# Review of a nanobody interface with a MafI family immunity protein

The starting design was a 118-residue nanobody that sat across the strands of its target, a MafI family immunity protein from Weeksellaceae, with CDR3 reaching a neighbouring helix. All structures and binding outcomes here were computed from modelled complexes, not measured.

Target sequence: MNNLSIQIALDFVECTKEQKEKFLTHLEDLNWKPLNPNKLWIAEFIDVENKEDKLINIEKELIFAKEISNLYELDYAIIADDEIYFNQLT

Starting nanobody: QVQLQESGGGLVQPGGSLRLSCAASGFTFSRSMMSWVRQAPGEGREWVSSILIPFDLIYYADSVKGRFTIARDNVKNTLYLLMDSLKSDDTAVYYCARQENYRAGISWGQGTQVTVSS

Modelled complex:
């Protein structure tokens, strides 16, 4: 049994309050919980067979959330154990 | 083009302190992940500390936690490593590194020598 606790860091670059709220509502619907005042979110995943596949799926979820919220740019980092996956969406 | 230039290295006694600087240009510093990495003679590179500048998130290797402090100045586009309580094991060339994203190659500075002599 491989449980994986993953954090994501988000920086919203030049967006409206409505855009930010729509993005975050989508994350909350996917069971991400805020961990530190609007900077870090955490989720627990049970029986993760392949860490890289899980990370790819999280990135796809972030890309989708960015698109449905009409965000133009988003800086994010996915933090899994001792690894950091920093990226920028434009 | 990305340019990284470290400075501030030198010879110091055990228990001493140094401040390293890394002057950066050629990329948006405030939206970067920056790291310090060191290499002792005859060894591979060892990660020391990282800062994810957009989030102000800071991480340290266990070997330096509590002794080293990473910092930056977004106005001067400068990354710092404040090293306290130096030990002989800290002797190494210290490199500043920048990665645009986790899939990109790493840009390295030329390094600055830190020597802690007992």
């Amino acid at each position: 049994m491989n449980n994986l606790s993953i954090q994501i860091a988000l920086d919203f670059v030049e967006c409206t309050k409505e855009q930010k709220e729509k993005f975050l509502t989508h994350l909350e619907d996917l069971n991400w919980k805020p961990l530190n005042p609007n900077k870090l979110w955490i989720a627990e995943f049970i029986d993760v067979e392949n860490k890289e596949d899980k990370l790819i799926n999280i990135e796809k979820e972030l890309i989708f959330a960015k698109e449905i919220s009409n965000l133009y740019e988003l800086d994010y980092a996915i933090i899994a154990d001792d690894e950091i996956y920093f990226n920028q969406l434009t | 083009q990305v340019q990284l230039q470290e400075s501030g290295g030198g010879l110091v006694q055990p228990g001493g302190s140094l401040r390293l600087s890394c002057a950066a240009s050629g990329f948006t510093f405030s939206r970067s992940m920056m790291s310090w990495v060191r290499q002792a003679p005859g060894e591979g590179r060892e990660w020391v500390s990282s800062i994810l500048i957009p989030f102000d998130l800071i991480y340290y290797a266990d070997s330096v936690k509590g002794r080293f402090t990473i910092a930056r100045d977004n106005v001067k586009n400068t990354l710092y490593l404040l090293m306290d309580s130096l030990k002989s094991d800290d002797t190494a060339v210290y490199y500043c590194a920048r990665q645009e994203n986790y899939r990109a190659g790493i840009s390295w500075g030329q390094g600055t020598q830190v020597t802690v002599s007992s």

Numbering runs sequentially along each chain, not by an antibody scheme, and residues belong to the binder unless assigned to the target.

In CDR1, Arg31 formed salt bridges with target Glu73 and Asp75, and Met33 touched target Phe86. In CDR2, Pro54 and Phe55 covered the strands around target Asp11, Leu57 met target Leu40, and Leu52 and Tyr59 rested on target Ile84. CDR3 paired its backbone with target Phe86 and engaged target Glu59 on the helix.

Each design was made from, and compared with, the best one so far, called the reference.

## The CDR3 strand pairing and the CDR2 tip

What p.Tyr102Leu+p.Arg103Ser did, basically, was reduce predicted binding sharply. Tyr102 had supplied the backbone pairing, lain against target Tyr85 and Asn87, and hydrogen-bonded to target Glu59, which also formed a salt bridge with Arg103. The design could not be placed reliably, but removing both ring and charge probably left that glutamate poorly partnered.

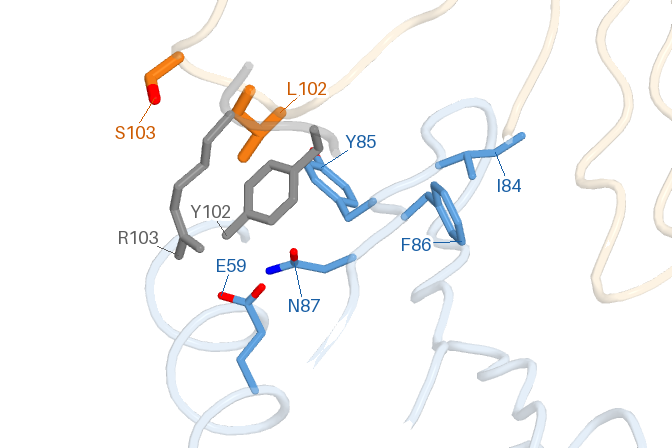
The p.Tyr102Leu+p.Arg103Ser design is overlaid on the reference pose near target Glu59 and Tyr85, with old side chains gray, new ones orange and target residues blue. Only one of the repeated predictions is pictured each time, with dashes for its possible hydrogen bonds; the text goes by what most predictions agree on, which may be fewer bonds.

Owing to p.Pro54Arg+p.Asn101Ser, the modelled complex weakened. Pro54 had touched target Asp11 and Phe86, and Asn101 had touched target Asn87. Arginine might suit that acidic neighbourhood, but without a dependable structure neither mutation's role could be read.

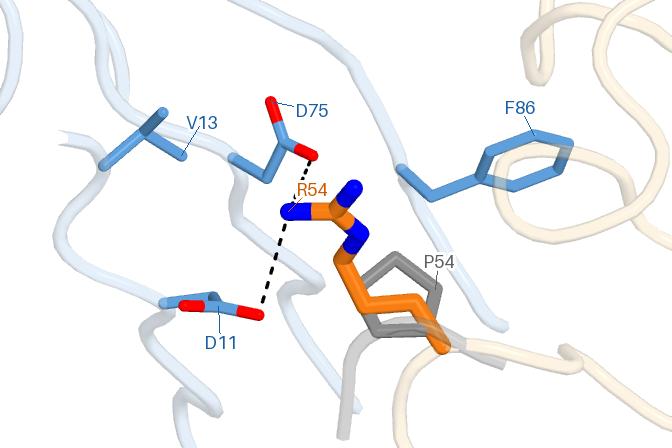
The p.Pro54Arg mutation is shown with target Asp11, Asp75 and Phe86.

What p.Glu100Asn+p.Asn101Val did to computed binding, relative to the reference, was reduce it greatly. Glu100 had only grazed target Phe86 and Gln88. No convincing pose emerged; valine, branched close to the backbone, may have been a poor substitute for the amide facing target Asn87.

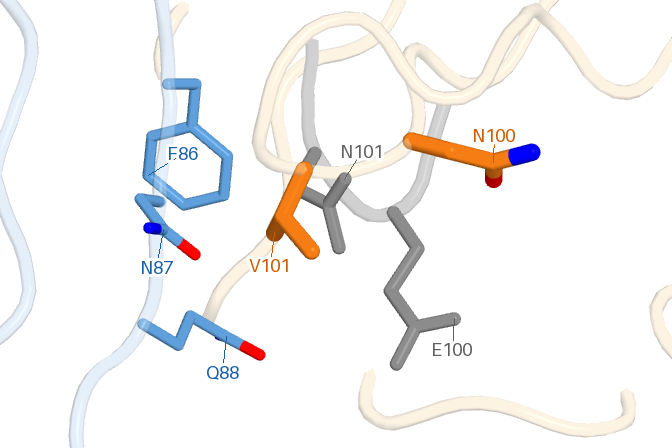
The p.Glu100Asn+p.Asn101Val mutations appear beside target Phe86, Asn87 and Gln88.

The thing to know about p.Pro54Arg+p.Tyr102Trp was that it strengthened the predicted interaction. Arg54 gave up proline's contact with target Phe86 and formed salt bridges with target Asp11 and Asp75. Trp102 kept the backbone pairing, lay against target Tyr85 and Phe86, and hydrogen-bonded to target Tyr76 instead of Glu59. Charge complementarity and a broader ring could both have helped, although Arg54 had not been enough alongside Ser101. This design became the reference.

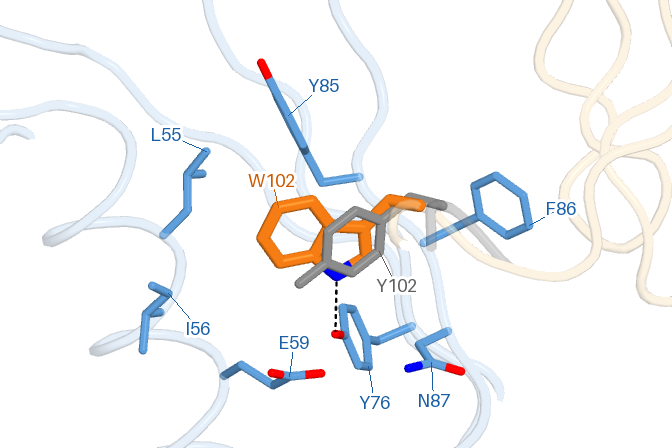
The p.Tyr102Trp mutation is shown among target Glu59, Tyr76, Tyr85 and Phe86.

Given p.Arg54Pro+p.Glu100Lys, the model expected greatly diminished binding. Proline recovered its contact with target Phe86 but forfeited the salt bridges, while Lys100, like the glutamate, only brushed the target. The lost charge pairing seemed the likelier cause.

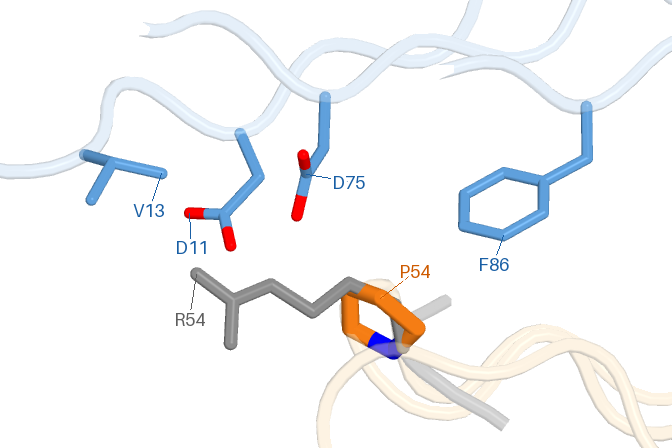
The p.Arg54Pro mutation appears with target Asp11, Asp75 and Phe86.

## Around target Ile84 and Phe86

With p.Leu52Phe+p.Tyr59Phe in place, the nanobody was predicted to bind far worse. In the reference, Leu52 rested on target Phe86 and Tyr59 on target Ile84. The new placement was uncertain, leaving both crowding at 52 and the missing hydroxyl at 59 as possible causes.

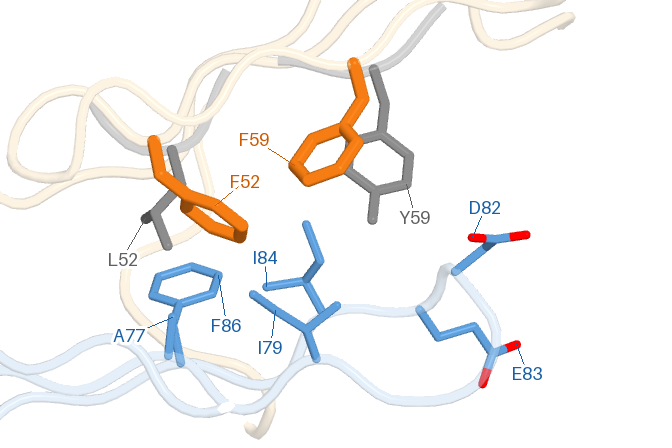
The p.Leu52Phe+p.Tyr59Phe mutations are shown near target Ile79, Ile84 and Phe86.

In essence, p.Leu52Phe+p.Asn101Leu cut predicted binding steeply. The contacts with target Phe86 and Asn87 could no longer be established. A repeated loss with Phe52 suggested that a rigid ring fitted poorly, although removing the polar amide at 101 could also have mattered.

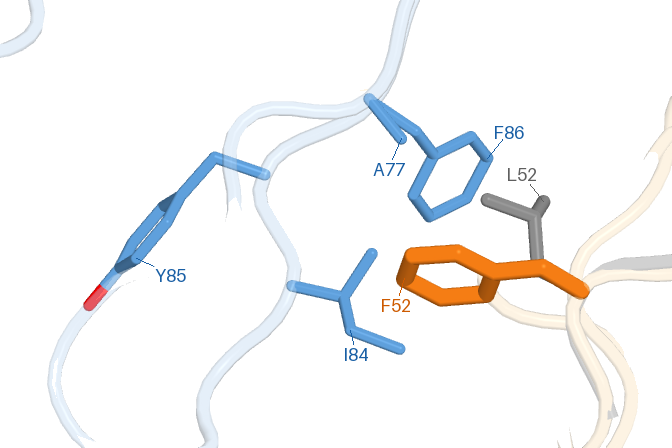
The p.Leu52Phe mutation is overlaid on the reference pose beside target Ala77, Ile84 and Phe86.

Owing to p.Leu52Gln+p.Leu57Ile, the computed complex weakened severely. The leucines had covered target Ile79, Ile84 and Phe86, and their replacements had no trustworthy position. A polar amide and altered branching plausibly matched this nonpolar patch less well.

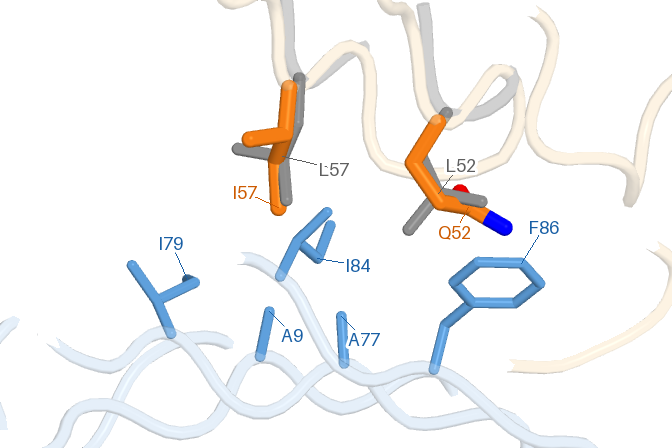
The p.Leu52Gln+p.Leu57Ile mutations appear with target Ile79, Ile84 and Phe86.

Relative to the reference, p.Glu100Lys+p.Trp102Leu greatly reduced expected binding. The model found no reliable arrangement. Leucine could offer neither tryptophan's side-chain hydrogen bond nor its flat surface against target Tyr85 and Phe86, which fitted the earlier loss with Leu102.

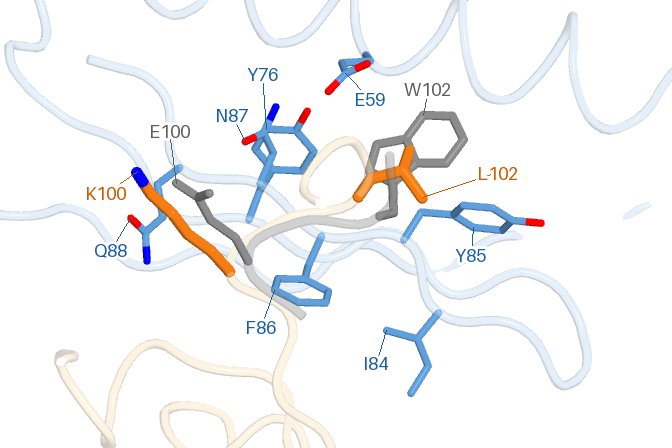
The p.Glu100Lys+p.Trp102Leu mutations are shown with target Tyr76, Tyr85 and Phe86.

## The acidic patches and their neighbours

The main point about p.Arg31Tyr+p.Asn101Leu was that it drastically weakened the predicted interaction. Arg31 had paired with target Glu73 and Asp75 and touched target Gln88. The new contacts were unresolved, but neutral tyrosine could not replace those salt bridges, and the amide facing target Asn87 was gone too.

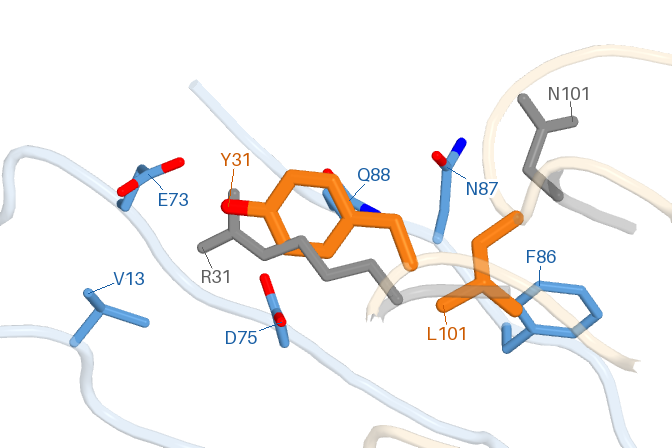
The p.Arg31Tyr+p.Asn101Leu design is overlaid on the reference pose near target Glu73, Asp75 and Asn87.

Given p.Leu52Ile+p.Tyr59Arg, the model expected diminished binding. Ile52 retained target Phe86 and added Ile84. Arg59 still touched target Ile84, and gained a salt bridge with target Glu83 and a hydrogen bond to the backbone of target Asp82. Although Met33 lost its contact with target Ile84, the contacts did not readily explain the decline.

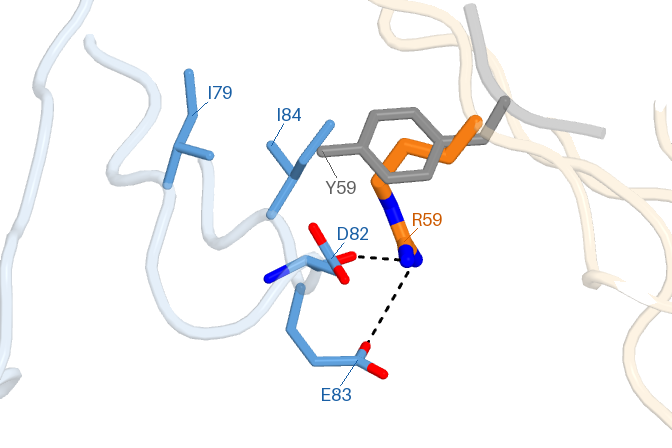
The p.Tyr59Arg mutation appears beside target Asp82, Glu83 and Ile84.

With p.Arg31Asn+p.Leu52Met in place, predicted binding was much poorer. No clear pose was obtained. Asparagine lacked the charge and reach that Arg31 had brought to target Glu73 and Asp75, and flexible methionine may have fitted target Phe86 less snugly than leucine.

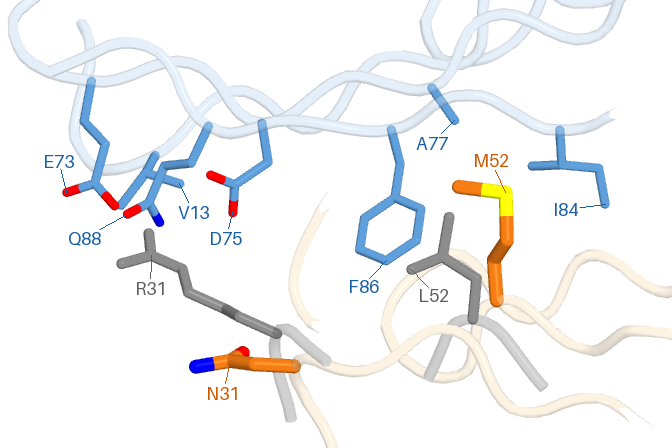
The p.Arg31Asn+p.Leu52Met mutations are shown with target Glu73, Asp75 and Phe86.

What p.Arg31Ser+p.Leu57Val did was lower computed binding sharply. Serine removed the same charge, and valine shortened the side chain that had reached target Ile79 and Ile84. Placement was again doubtful. Losses with tyrosine, asparagine and serine pointed to a need for Arg31, though none was tested alone.

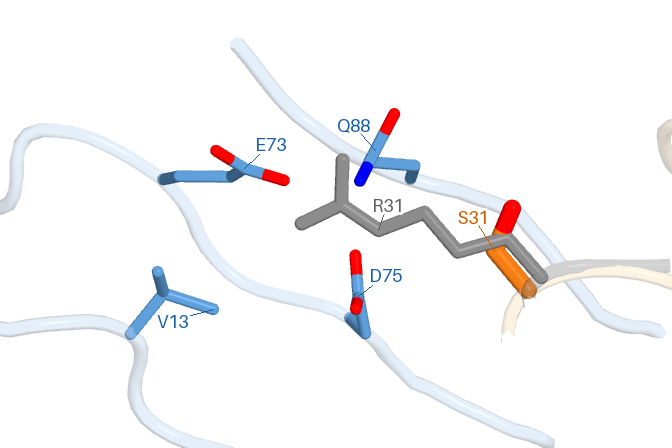
The p.Arg31Ser mutation appears near target Glu73, Asp75 and Gln88.

Owing to p.Asn101Phe+p.Arg103Ala, the modelled complex became far weaker. A bulky ring replaced the amide beside target Asn87, and alanine could not sustain the salt bridge to target Glu59. Either could have been responsible, and the structure was too uncertain to distinguish them.

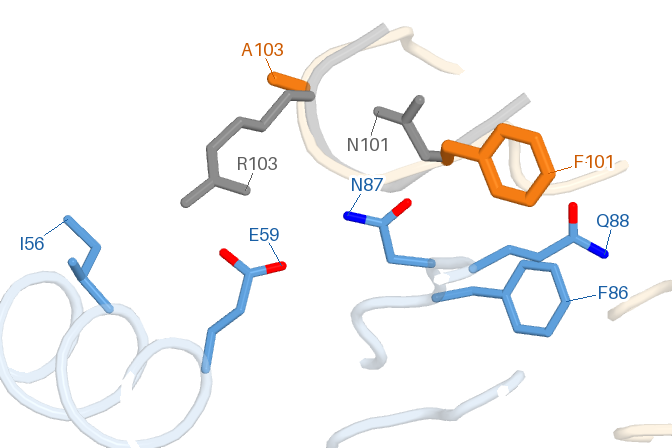
The p.Asn101Phe+p.Arg103Ala mutations are shown with target Glu59, Phe86 and Asn87.

## The strands beneath CDR2

What p.Phe55Glu+p.Asn101Thr did, compared with the reference, was greatly reduce predicted binding. Phe55 had covered target Ala9 to Asp11 and Asp75 to Ala77. No dependable pose remained. Those target aspartates may have repelled glutamate, although the design also gave up Asn101.

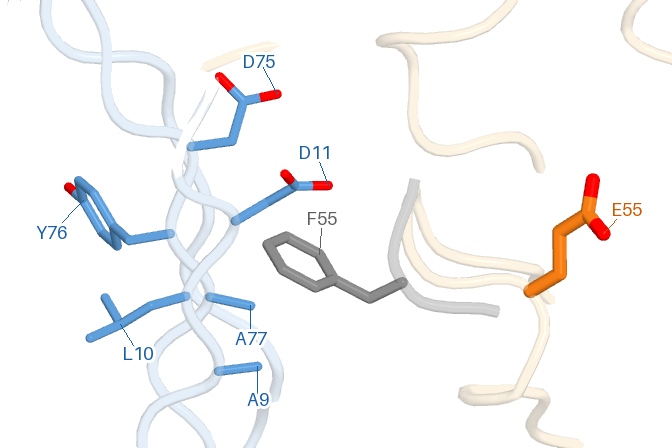
The p.Phe55Glu mutation is overlaid on the reference pose near target Ala9, Asp11, Asp75 and Ala77.

The thing to know about p.Phe55Ile+p.Tyr59Trp was that it strengthened the computed interaction. Ile55 covered less than phenylalanine, touching target Asp11 and making a backbone hydrogen bond to target Lys39. Trp59 kept tyrosine's contact with target Ile84 and extended to target Ile79, which Leu57 released.

Arg54 lost its salt bridge to target Asp75 but hydrogen-bonded to the backbone of target Val13, a residue that Arg31 now touched too. The larger ring on nonpolar ground, or this resettling of the arginines, may have explained the gain. Both mutations were carried forward.

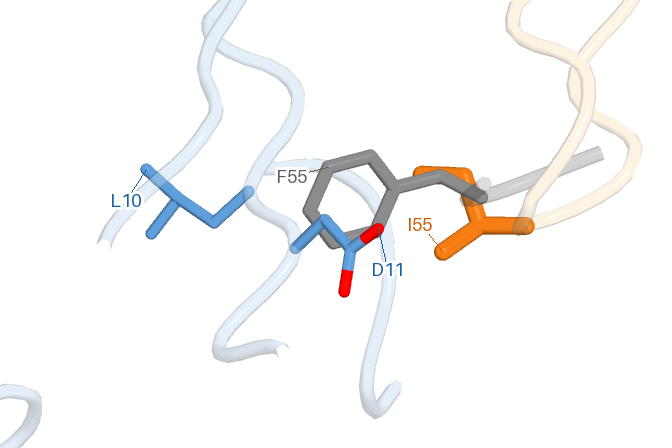
The p.Phe55Ile mutation is shown by target Leu10 and Asp11, with the earlier binder overlaid on the new pose.

## The flanks of CDR3

Given p.Glu100Lys+p.Gly105Pro, the model expected improved binding. The contacts offered no explanation: position 100 still skimmed target Phe86 and Gln88, and position 105 made no lasting contact before or after. Proline may have stiffened the loop. The gain also suggested that the earlier losses with Lys100 owed more to its partner mutations. This design became the reference.

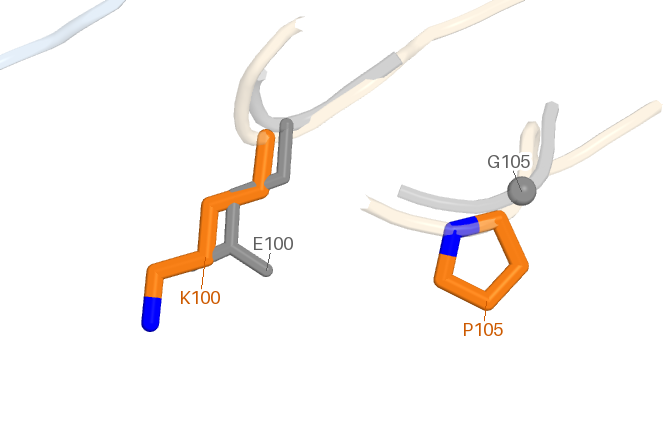
The p.Glu100Lys+p.Gly105Pro mutations are shown with no target residue near enough to draw.

With p.Gln99Tyr+p.Asn101Gln in place, the nanobody was expected to bind far worse. Tyr99 settled against target Phe86, which Gln99 had only grazed, but Gln101 scarcely kept the contact with target Asn87. Trp59 lost target Ile84, and Trp102 lost a hydrogen bond it made to target Glu59 in the reference. The larger side chains may have shifted the interface, at a cost that gains such as Arg103's salt bridge to target Glu52 did not repay.

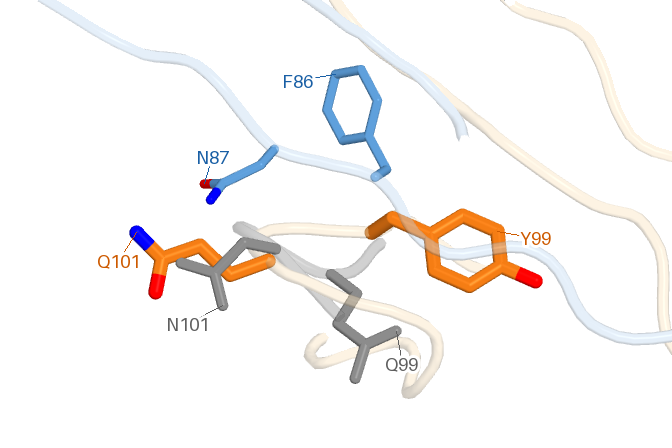
The p.Gln99Tyr+p.Asn101Gln mutations appear beside target Phe86 and Asn87.

## The interface as a whole

The best design carried p.Pro54Arg+p.Phe55Ile+p.Tyr59Trp+p.Glu100Lys+p.Tyr102Trp+p.Gly105Pro. It was predicted to bind far better than the starting nanobody, with a confidently modelled interface.

Final nanobody: QVQLQESGGGLVQPGGSLRLSCAASGFTFSRSMMSWVRQAPGEGREWVSSILIRIDLIWYADSVKGRFTIARDNVKNTLYLLMDSLKSDDTAVYYCARQKNWRAPISWGQGTQVTVSS

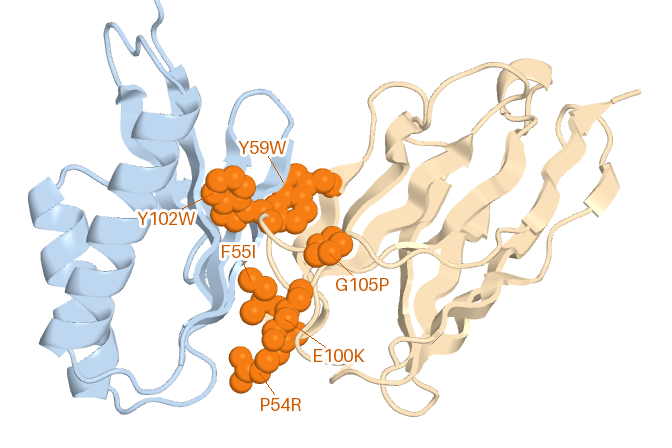
The whole final complex shows the target in pale blue and the binder in pale orange, with side chains that differ from the start as orange spheres.

Because mutations always came in pairs, preferences at single positions remained inferences. The predictions favored arginines facing the target's acids: Arg31 at target Glu73 and Asp75, Arg54 at target Asp11, and Arg103 at target Glu59. They favored nonpolar cover for target Ile79, Ile84 and Phe86, supplied by Met33, Leu52 and Trp59, with Leu57 on target Leu40 and an uncharged Ile55 beside target Asp11. In CDR3, they favored asparagine at 101 and a large aromatic residue at 102, its backbone paired with target Phe86. Lys100 and Pro105 helped jointly with little direct contact.

The predictions disfavored designs that neutralized those arginines, placed an acid at 55, removed the ring at 102, or replaced Leu52, Leu57 or Asn101, even conservatively. They favored preserving that core over collecting extra salt bridges at target Glu52 or Glu83.